Mutating a nanobody against a bacterial putative pre-16S rRNA nuclease

A helix-borne methionine, with its flexible, sulfur-containing side chain, marks the site where this nanobody meets its target, a putative pre-16S rRNA nuclease from bacteria. All three of the binder's variable loops (CDR1, CDR2 and CDR3) reach it, and a framework tyrosine hydrogen-bonds to its backbone.

The target sequence: MGILAIDFGLKRIGIAGSDDLGIASHPVKLLFNDSKEEYFDDILSIIGEREPDLILVGLPIKDDGRLKIQTDIENFAKKLMKLTSIKVTYWNENFTSKEADEILIKMNVSRKKRKSFQDMLAACLIIDSYLRSQK

The starting nanobody, 118 residues long: QVQLQESGGGLVQAGGSLRLSCAASGSISRRSWMGWYRQAPGKEREFVAAISHNRITLYADSVKGRFTISRDNAKNTVYLQMNSLKPEDTAVYYCAVINIGPDEPNYWGQGTQVTVSS

Backbone model:
């Protein structure tokens, strides 16, 4: 089962993929979020190349209500659902972005590389969290 | 306490391959990452690659496509397969266990020399 995970952020979009066995995940690409939404062309190309069975879109879920980014993520996901036949579903990412940041700080990765790794690693952690829930 | 022992370094000609190994003694957390860093003479130590317990992999851009990190969780051992080696890969390579908790120390190996001649 091939999985693609998308960490949709206001400035950057992190994309990770799994292998068909669902054992490992890896960064695929980092895209820039712009007002023209040209990243959809890149995402559709990745979907065509990898042919995933499932797309996970990270969605932060807070006890204290909605965040502004949640609406942007939902709008992104609704548009993506219209552009592909692959199943698209939300996955809880409340801790994956913070966890990614903590990991990269502990790894002492340079500040410039840290931001690009952060979004891609967060997408990998979405896949990891999903796979653990299926056991 | 965790101790790390690297092996597999040496002298190799450009275009060649080496495989580094690093075994951890003691217990490591399932949340910990294992990784490799390197330090060339006169330069700062730099990140090379890391792998999580569940085998999420991260690579520095300079080694992507040439190096492969892998992990044997039963042996608490991490490996770095280095292919298509270049003189600029010459460095001391350090194994690390990266612990995520704020109060948990990272552990470092003693290092193994990799020298790539032209």
């Amino acid at each position: 089962m091939g999985i693609l995970a998308i960490d949709f952020g206001l400035k950057r979009i992190g994309i990770a993929g799994s292998d068909d066995l669902g054992i490992a995940s890896h960064p695929v690409k980092l895209l820039f979020n712009d007002s023209k939404e040209e990243y959809f062309d890149d995402i559709l190309s990745i979907i065509g190349e990898r042919e995933p069975d499932l797309i996970l879109v990270g969605l932060p879920i807070k006890d204290d209500g909605r965040l502004k980014i949640q609406t942007d993520i939902e709008n992104f996901a609704k548009k993506l659902m219209k552009l592909t036949s692959i199943k698209v579903t939300y996955w809880n990412e409340n801790f994956t972005s913070k966890e990614a940041d903590e990991i990269l700080i502990k790894m002492n990765v340079s500040r410039k590389k840290r931001k690009s790794f952060q979004d891609m690693l967060a997408a990998c952690l979405i896949i990891d969290s999903y796979l653990r829930s299926q056991k | 306490q965790v101790q790390l022992q690297e092996s597999g370094g040496g002298l190799v000609q450009a275009g060649g391959s080496l495989r580094l190994s690093c075994a951890a003694s003691g217990s490591i957390s399932r949340r910990s990452w294992m990784g490799w860093y390197r330090q060339a003479p006169g330069k700062e130590r730099e990140f090379v690659a890391a792998i999580s317990h569940n085998r999420i992999t991260l690579y520095a851009d300079s080694v992507k496509g040439r190096f492969t990190i892998s992990r044997d969780n039963a042996k608490n051992t991490v490996y770095l397969q280095m292919n298509s080696l270049k003189p600029e890969d010459t460095a001391v390579y350090y194994c690390a266990v990266i612990n995520i908790g704020p109060d948990e120390p990272n552990y470092w190996g003693q290092g193994t020399q990799v020298t790539v001649s032209s």

However plausible they look, the structures and binding effects here are computed and have not been measured. Numbering runs sequentially along each chain and follows no antibody scheme. Each mutant is made from, and compared with, the best design so far, called the working design.

1. Binder Asn54 in CDR2 rests against target Asp128 and hydrogen-bonds to it, while Asn99 in CDR3 bonds through its backbone to target Lys106. In your opinion, do N54G and N99K push predicted affinity up or down? Up, and both enter the working design. Gly54 only grazes target Ile23 and Asp128, and Lys99 keeps the backbone bond. New hydrogen bonds join the backbones of binder Arg55 and target Ser25, and binder Asn106 to the side chain of target Lys106. Glycine may let CDR2 settle closer, though either mutation could be responsible.

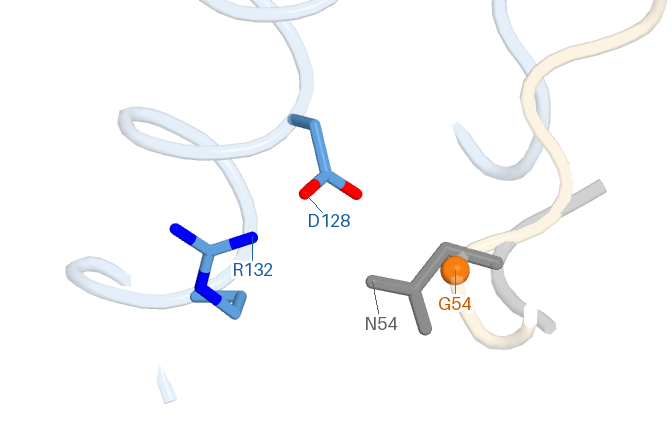
N54G near target Asp128 and Arg132, with the old side chain gray, the new residue orange and target residues blue. Throughout, dashed lines are the polar contacts of just the one model drawn; a bond that most other predictions lack is treated as absent in the text.

2. Binder Arg55 touches target Ala24 and pairs backbones with Ser25, binder Leu58 nestles among target Pro27, Met107 and Leu121, and binder Gly101 grazes target Lys106. Would you classify R55G, L58Y and G101R together as affinity-enhancing, affinity-reducing or neutral in the prediction? Strongly affinity-reducing. The binder cannot be placed reliably, so its new contacts are unknown. Tyrosine may crowd the leucine's nonpolar niche, or a second consecutive glycine may leave CDR2 too flexible.

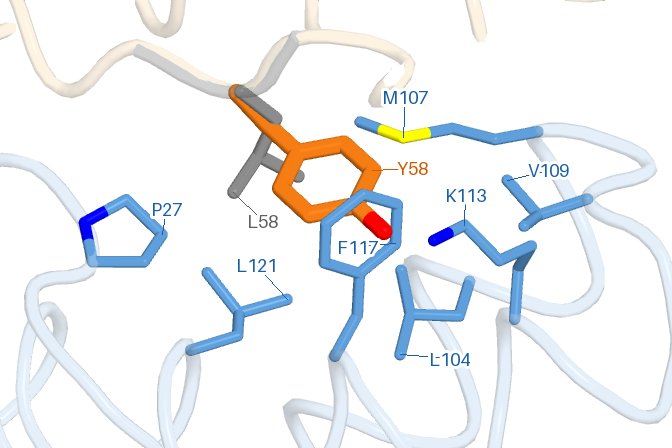
L58Y, overlaid on the earlier design's pose, among target Pro27, Met107, Phe117 and Leu121.

3. In CDR3, Ile98 lies against target Lys106 and Met107, Ile100 against target Ile103 and Lys106, and binder Asn106 hydrogen-bonds to that lysine's backbone and side chain. If you tried I98L, I100L and N106D, what would you anticipate? A steep decline in predicted binding, with no dependable model of the complex. Leucine branches differently from isoleucine, and aspartate lacks asparagine's hydrogen-bond donor, so any of these conservative mutations might spoil the fit.

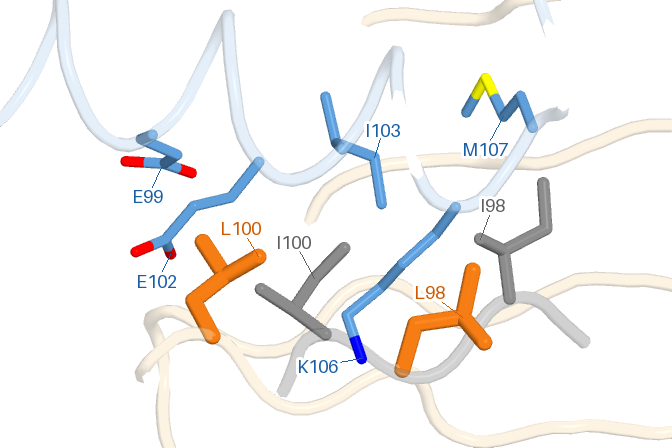
I98L and I100L beside target Ile103, Lys106 and Met107.

4. Binder Arg30 in CDR1 has no lasting target contact, Arg55 meets target Ala24 and Ser25, and Glu104 in CDR3 bonds through its backbone to target Lys106. Do R30S, R55L and E104L weaken or strengthen modelled binding? They strengthen it, and all three are carried forward. Ser30 stays free, and both leucines keep their predecessors' contacts, so the contacts do not explain the gain. Leucine may suit the methyl group of target Ala24 better than arginine does.

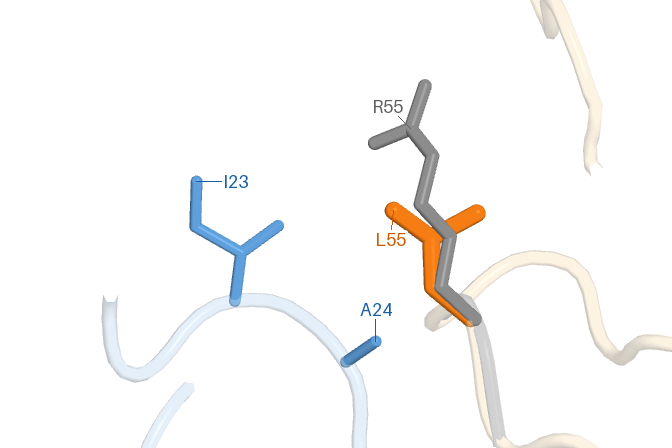
R55L next to target Ile23 and Ala24.

5. In CDR2, His53 makes no regular contact, while Leu55 leans on target Ala24 and pairs backbones with Ser25. Weaker or stronger: the binder with H53R and L55G? Far weaker, by prediction, and without a trustworthy placement. Both mutants with glycine at position 55 have now fared badly, perhaps because a floppier loop pairs poorly with the target backbone, but each carries other mutations.

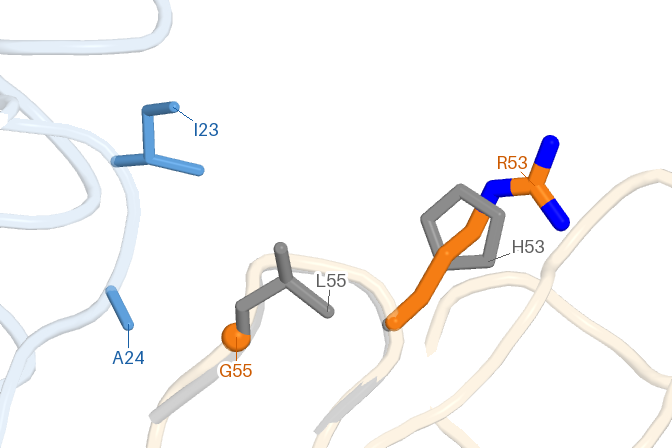
H53R and L55G, overlaid on the earlier design's pose, near target Ile23 and Ala24.

6. Binder Ile98 sits against target Lys106 and Met107. Which way do you think I98Y alone moves computed affinity? Down, and a long way. No reliable complex emerges, and here the effect belongs to a single mutation. A rigid ring tipped with a hydroxyl is probably too long or too polar for the space beside the methionine and the lysine's hydrocarbon stem.

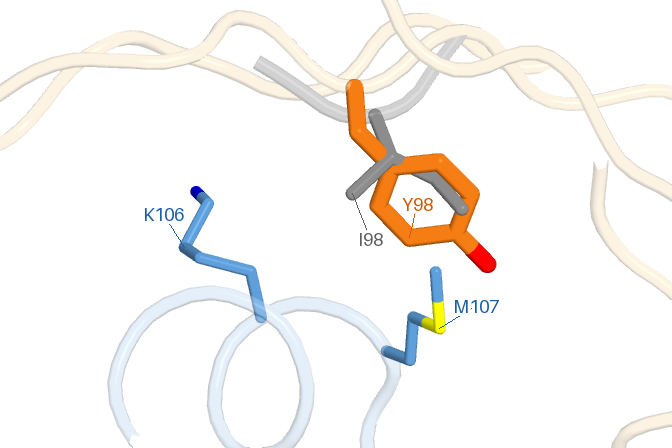
I98Y, overlaid on the earlier design's pose, with target Lys106 and Met107.

7. Binder Ile56 covers Cys124, Leu125 and Asp128 on a target helix, Leu58 contacts target Pro27, Met107 and Leu121, and the Lys99 backbone bonds to target Lys106. Is the mutant with I56F, L58V and K99R predicted to be affinity-enhancing, affinity-reducing or neutral? Sharply affinity-reducing, with its position on the target left uncertain. Phenylalanine might crowd the helix while valine leaves a gap, although neither effect is separated from that of K99R.

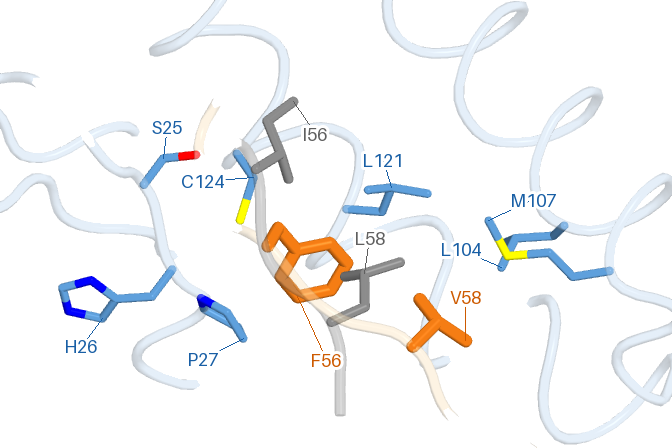
I56F and L58V with target Pro27, Met107, Leu121 and Cys124.

8. Binder Arg31 in CDR1 has no stable partner on the target, Leu55 meets target Ala24 and Ser25, and Leu58 occupies its niche by target Met107. What would you expect from R31Y, L55I and L58V? A large decline in predicted binding, again without a credible bound structure. L58V is shared with the previous mutant, suggesting that valine is too short, but isoleucine's branch near the backbone could also disturb position 55.

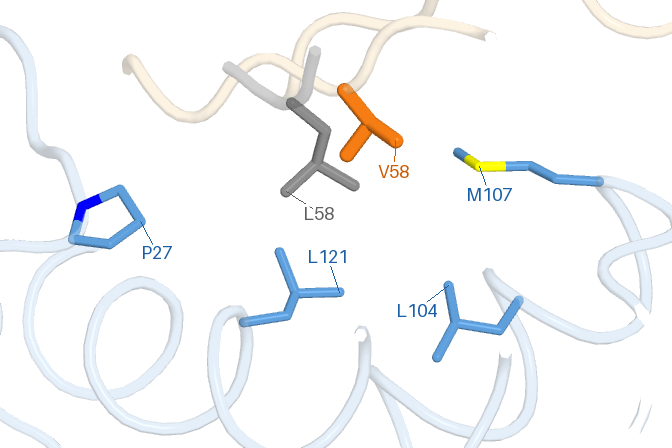
L58V facing target Pro27, Leu104, Met107 and Leu121.

9. In CDR3, Gly101 now has no consistent contact, Pro105 brushes target Lys106, and binder Asn106 hydrogen-bonds to the same lysine. Do G101K, P105W and N106D weaken or strengthen binding? They are predicted to weaken it greatly, and the new contacts cannot be read with confidence. Aspartate could attract the lysine's charge, but its side chain cannot donate a hydrogen bond to the backbone. Replacing proline with bulky tryptophan may also reshape the loop.

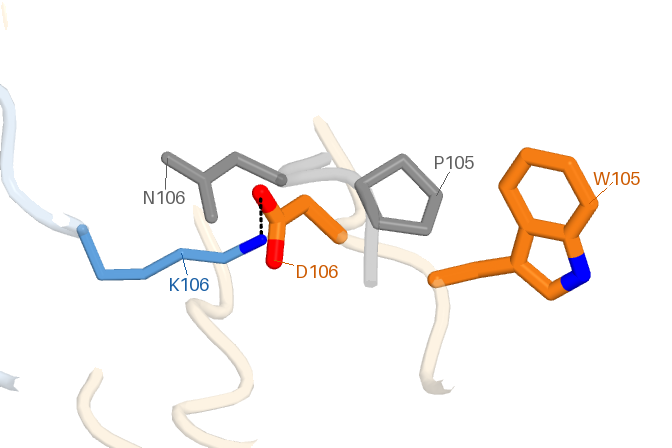
Binder mutations P105W and N106D around target Lys106.

10. Binder Ile98 still rests on target Lys106 and Met107. Weaker or stronger: the binder with I98F? Weaker in the prediction, though less drastically than with tyrosine. Phe98 keeps both contacts, but binder Leu58 loses its hold on target Met107. The ring seems to disturb packing around the methionine, and the comparison suggests that tyrosine's hydroxyl adds a further penalty.

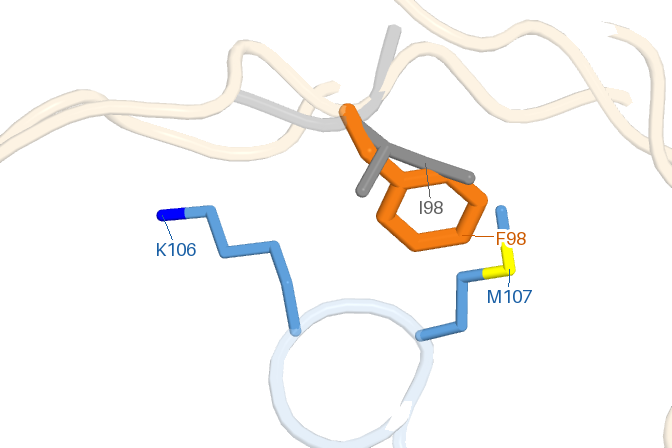
I98F beside target Lys106 and Met107.

11. Binder Leu55 lies along target Ala24 and Ser25, and Leu58 reaches target Pro27, Met107 and Leu121. Would you say L55Y and L58F raise or lower predicted affinity? They lower it severely, leaving no convincing placement. Every replacement of Leu58, larger or smaller, has accompanied a steep drop. That suggests a niche shaped for leucine, though no mutant changes this residue alone.

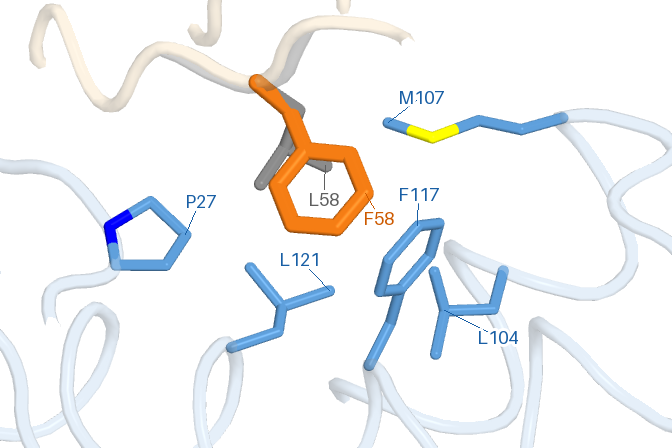
L58F among target Pro27, Met107, Phe117 and Leu121.

12. Binder Trp33 in CDR1 spans target Ile103, Met107 and Leu121, while Gly101 has no regular partner. How would you classify W33V with G101K: enhancing, reducing or neutral? Heavily reducing for computed affinity, and the binding arrangement is unresolved. Valine probably cannot cover the nonpolar patch under tryptophan's broad ring. G101K also appears in mutant 9, however, and may share the blame.

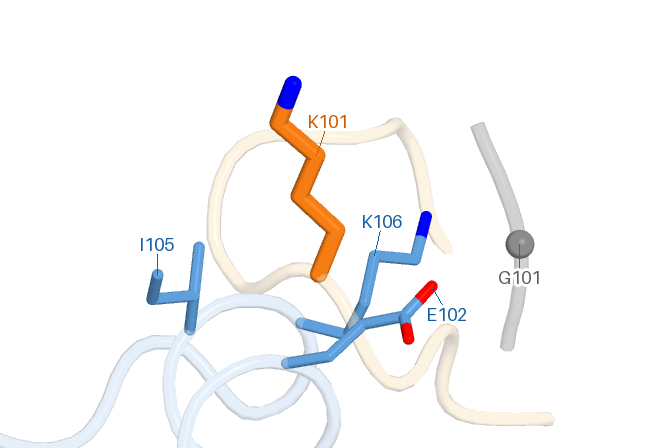
G101K, overlaid on the earlier design's pose, near target Glu102, Ile105 and Lys106.

13. Binder Ile56 contacts target Cys124, Leu125 and Asp128, Tyr59 in CDR2 skims target Phe117, and Gly101 remains free. If you tried I56V, Y59K and G101N, what outcome would you anticipate? A decline in modelled binding. Val56 no longer reaches target Leu125, and binder Ile100 loses target Lys106. Binder Lys59 and Asn101 only brush target Phe117 and Lys106, respectively. The lost packing is a plausible cause, though it cannot be pinned on one mutation.

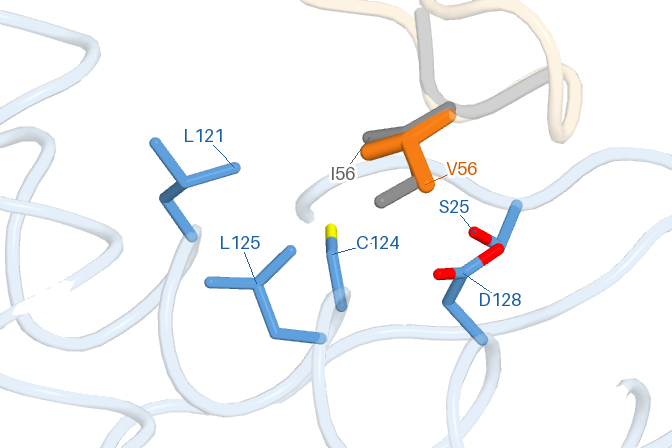
I56V by target Cys124, Leu125 and Asp128.

14. Binder Thr57 in CDR2 hydrogen-bonds to the backbone of target Ser25 through both its own backbone and its hydroxyl. Does T57L weaken or strengthen predicted binding? It strengthens it, and joins the working design. Leu57 gives up the hydroxyl's bond, preserves the backbone pairing and gains contact with target Ala24. The added nonpolar burial apparently outweighs a hydrogen bond that water could also supply.

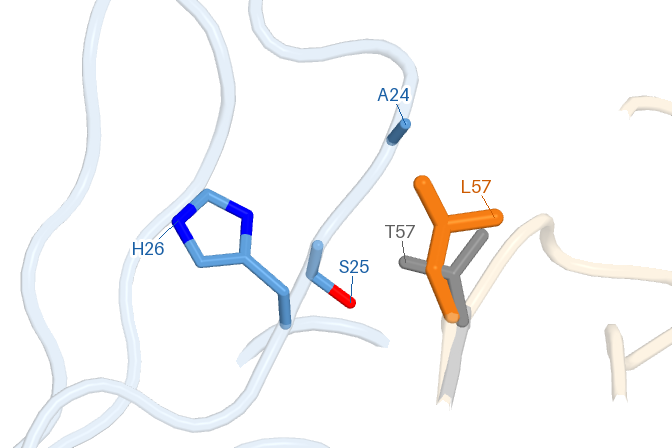
T57L alongside target Ala24, Ser25 and His26.

15. Binder Trp33 covers target Ile103, Met107 and Leu121, and Ile100 presses on target Ile103 and Lys106. Weaker or stronger: the binder with W33M and I100D? Much weaker, as computed. Met33 only skims target Ile103 and Met107, and Asp100 holds no lasting contact. Binder Ala50 loses target Met107, binder Lys99 loses its bond to target Lys106, and framework Phe47 shifts from target Val109 to Met107. Less bulk and an added charge together seem to loosen the fit over this nonpolar surface.

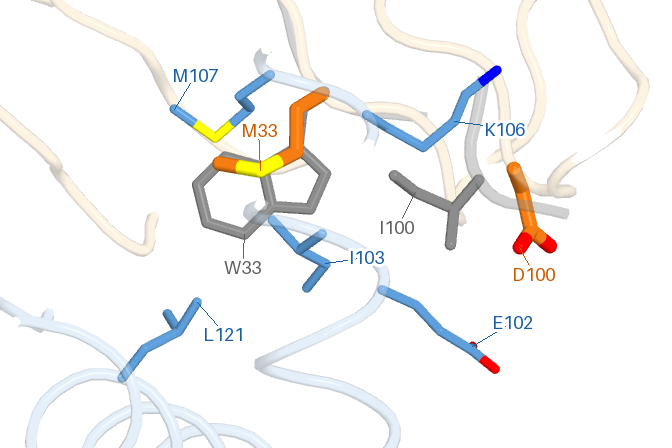
W33M and I100D with target Ile103, Lys106, Met107 and Leu121.

16. Binder Asp103 in CDR3 makes no sustained contact with the target. In your view, does D103N push predicted affinity up or down? Neither direction, it seems, so the working design keeps its aspartate. Asn103 is equally unengaged, which probably explains why removing the charge matters so little.

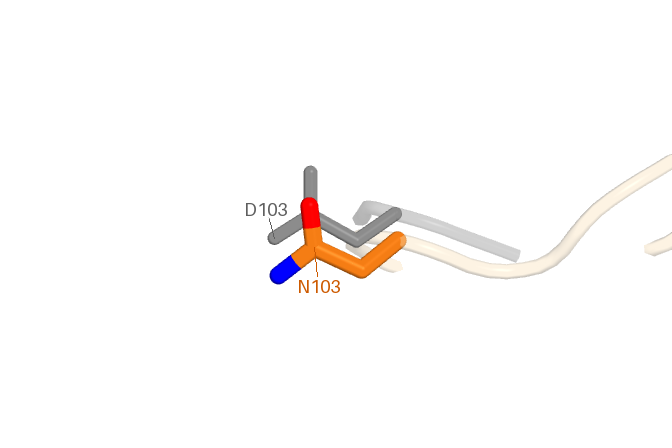
D103N, with no target residue near enough to draw.

17. Binder Arg31 now grazes target Glu102, Tyr59 skims target Phe117, and binder Asn106 bonds to the backbone and side chain of target Lys106. Are R31A, Y59L and N106K together affinity-enhancing, affinity-reducing or neutral? Affinity-reducing, the prediction says. Ala31 is free, and Leu59 retains the faint contact. The binder's new lysine bonds to target Asn108 and the backbone of target Lys106, whose backbone partner in CDR3 switches from Lys99 to Gly101. Binder Leu57 loses target Ala24 and binder Ile98 loses target Met107, so the new bonds probably fail to repay the lost packing.

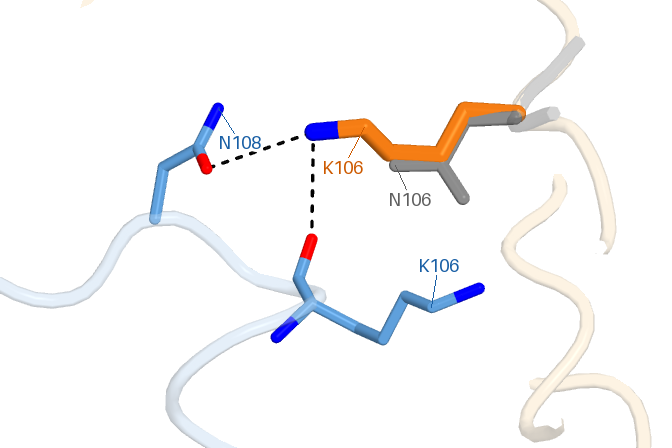
Binder mutation N106K near target Lys106 and Asn108.

18. Binder Leu55 and Leu57 both lean on target Ala24 and pair backbones with Ser25. What would you anticipate from L55R with L57I? A decline in predicted binding. The backbone bonds survive, and Arg55 touches target Ile23 as well as Ala24, but Ile57 loses the alanine. Like threonine, isoleucine branches close to the backbone and may lack leucine's reach here, although the returning arginine may contribute too.

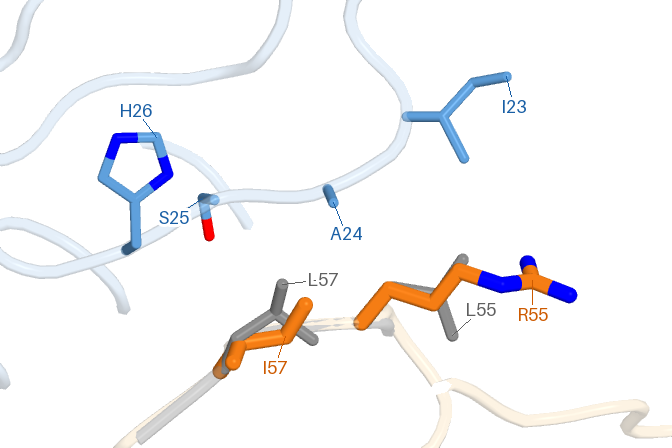
L55R and L57I along target Ile23, Ala24, Ser25 and His26.

The best design overall is mutant 14, which carries R30S, N54G, R55L, T57L, N99K and E104L. It is predicted to bind far better than the starting nanobody, and its interface is modelled with confidence.

Its sequence: QVQLQESGGGLVQAGGSLRLSCAASGSISSRSWMGWYRQAPGKEREFVAAISHGLILLYADSVKGRFTISRDNAKNTVYLQMNSLKPEDTAVYYCAVIKIGPDLPNYWGQGTQVTVSS

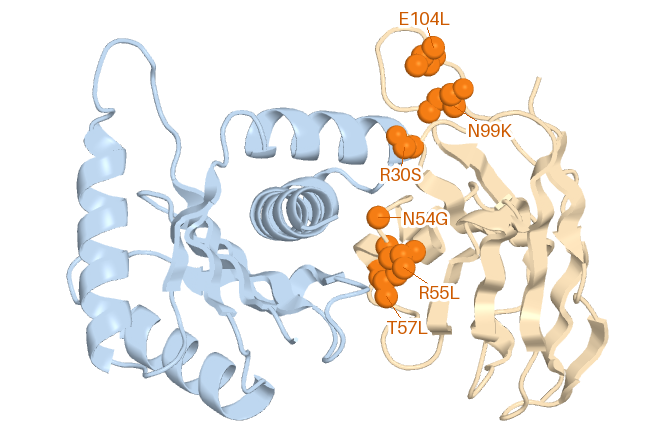
The whole final complex, with the target pale blue, the binder pale orange and side chains that differ from the start as orange spheres.

The predictions favor a closely fitted nonpolar cover over target Met107 and its neighbors, supplied by binder Trp33, Ala50, Leu58, Ile98 and Ile100. Along target Ala24 and Ser25, they favor backbone pairing with leucines at binder positions 55 and 57, the evidence being cleanest for 57. Glycine is accommodated at 54, and Ile56 reaches the helix bearing target Leu125. Target Lys106 is held by binder Asn106 and the backbones of positions 99 and 104, where side chains can vary. In the framework, Tyr37 bonds to the backbone of target Met107, Phe47 touches target Val109, and Asp61 forms a salt bridge with target Lys113, though no mutant tests these three.

The predictions most clearly disfavor aromatic rings at binder position 98. With less certainty, because the mutations come in groups, they also argue against shrinking Trp33, resizing Ile56 or Leu58, placing glycine at 55, and putting a charge at binder position 100 or 106.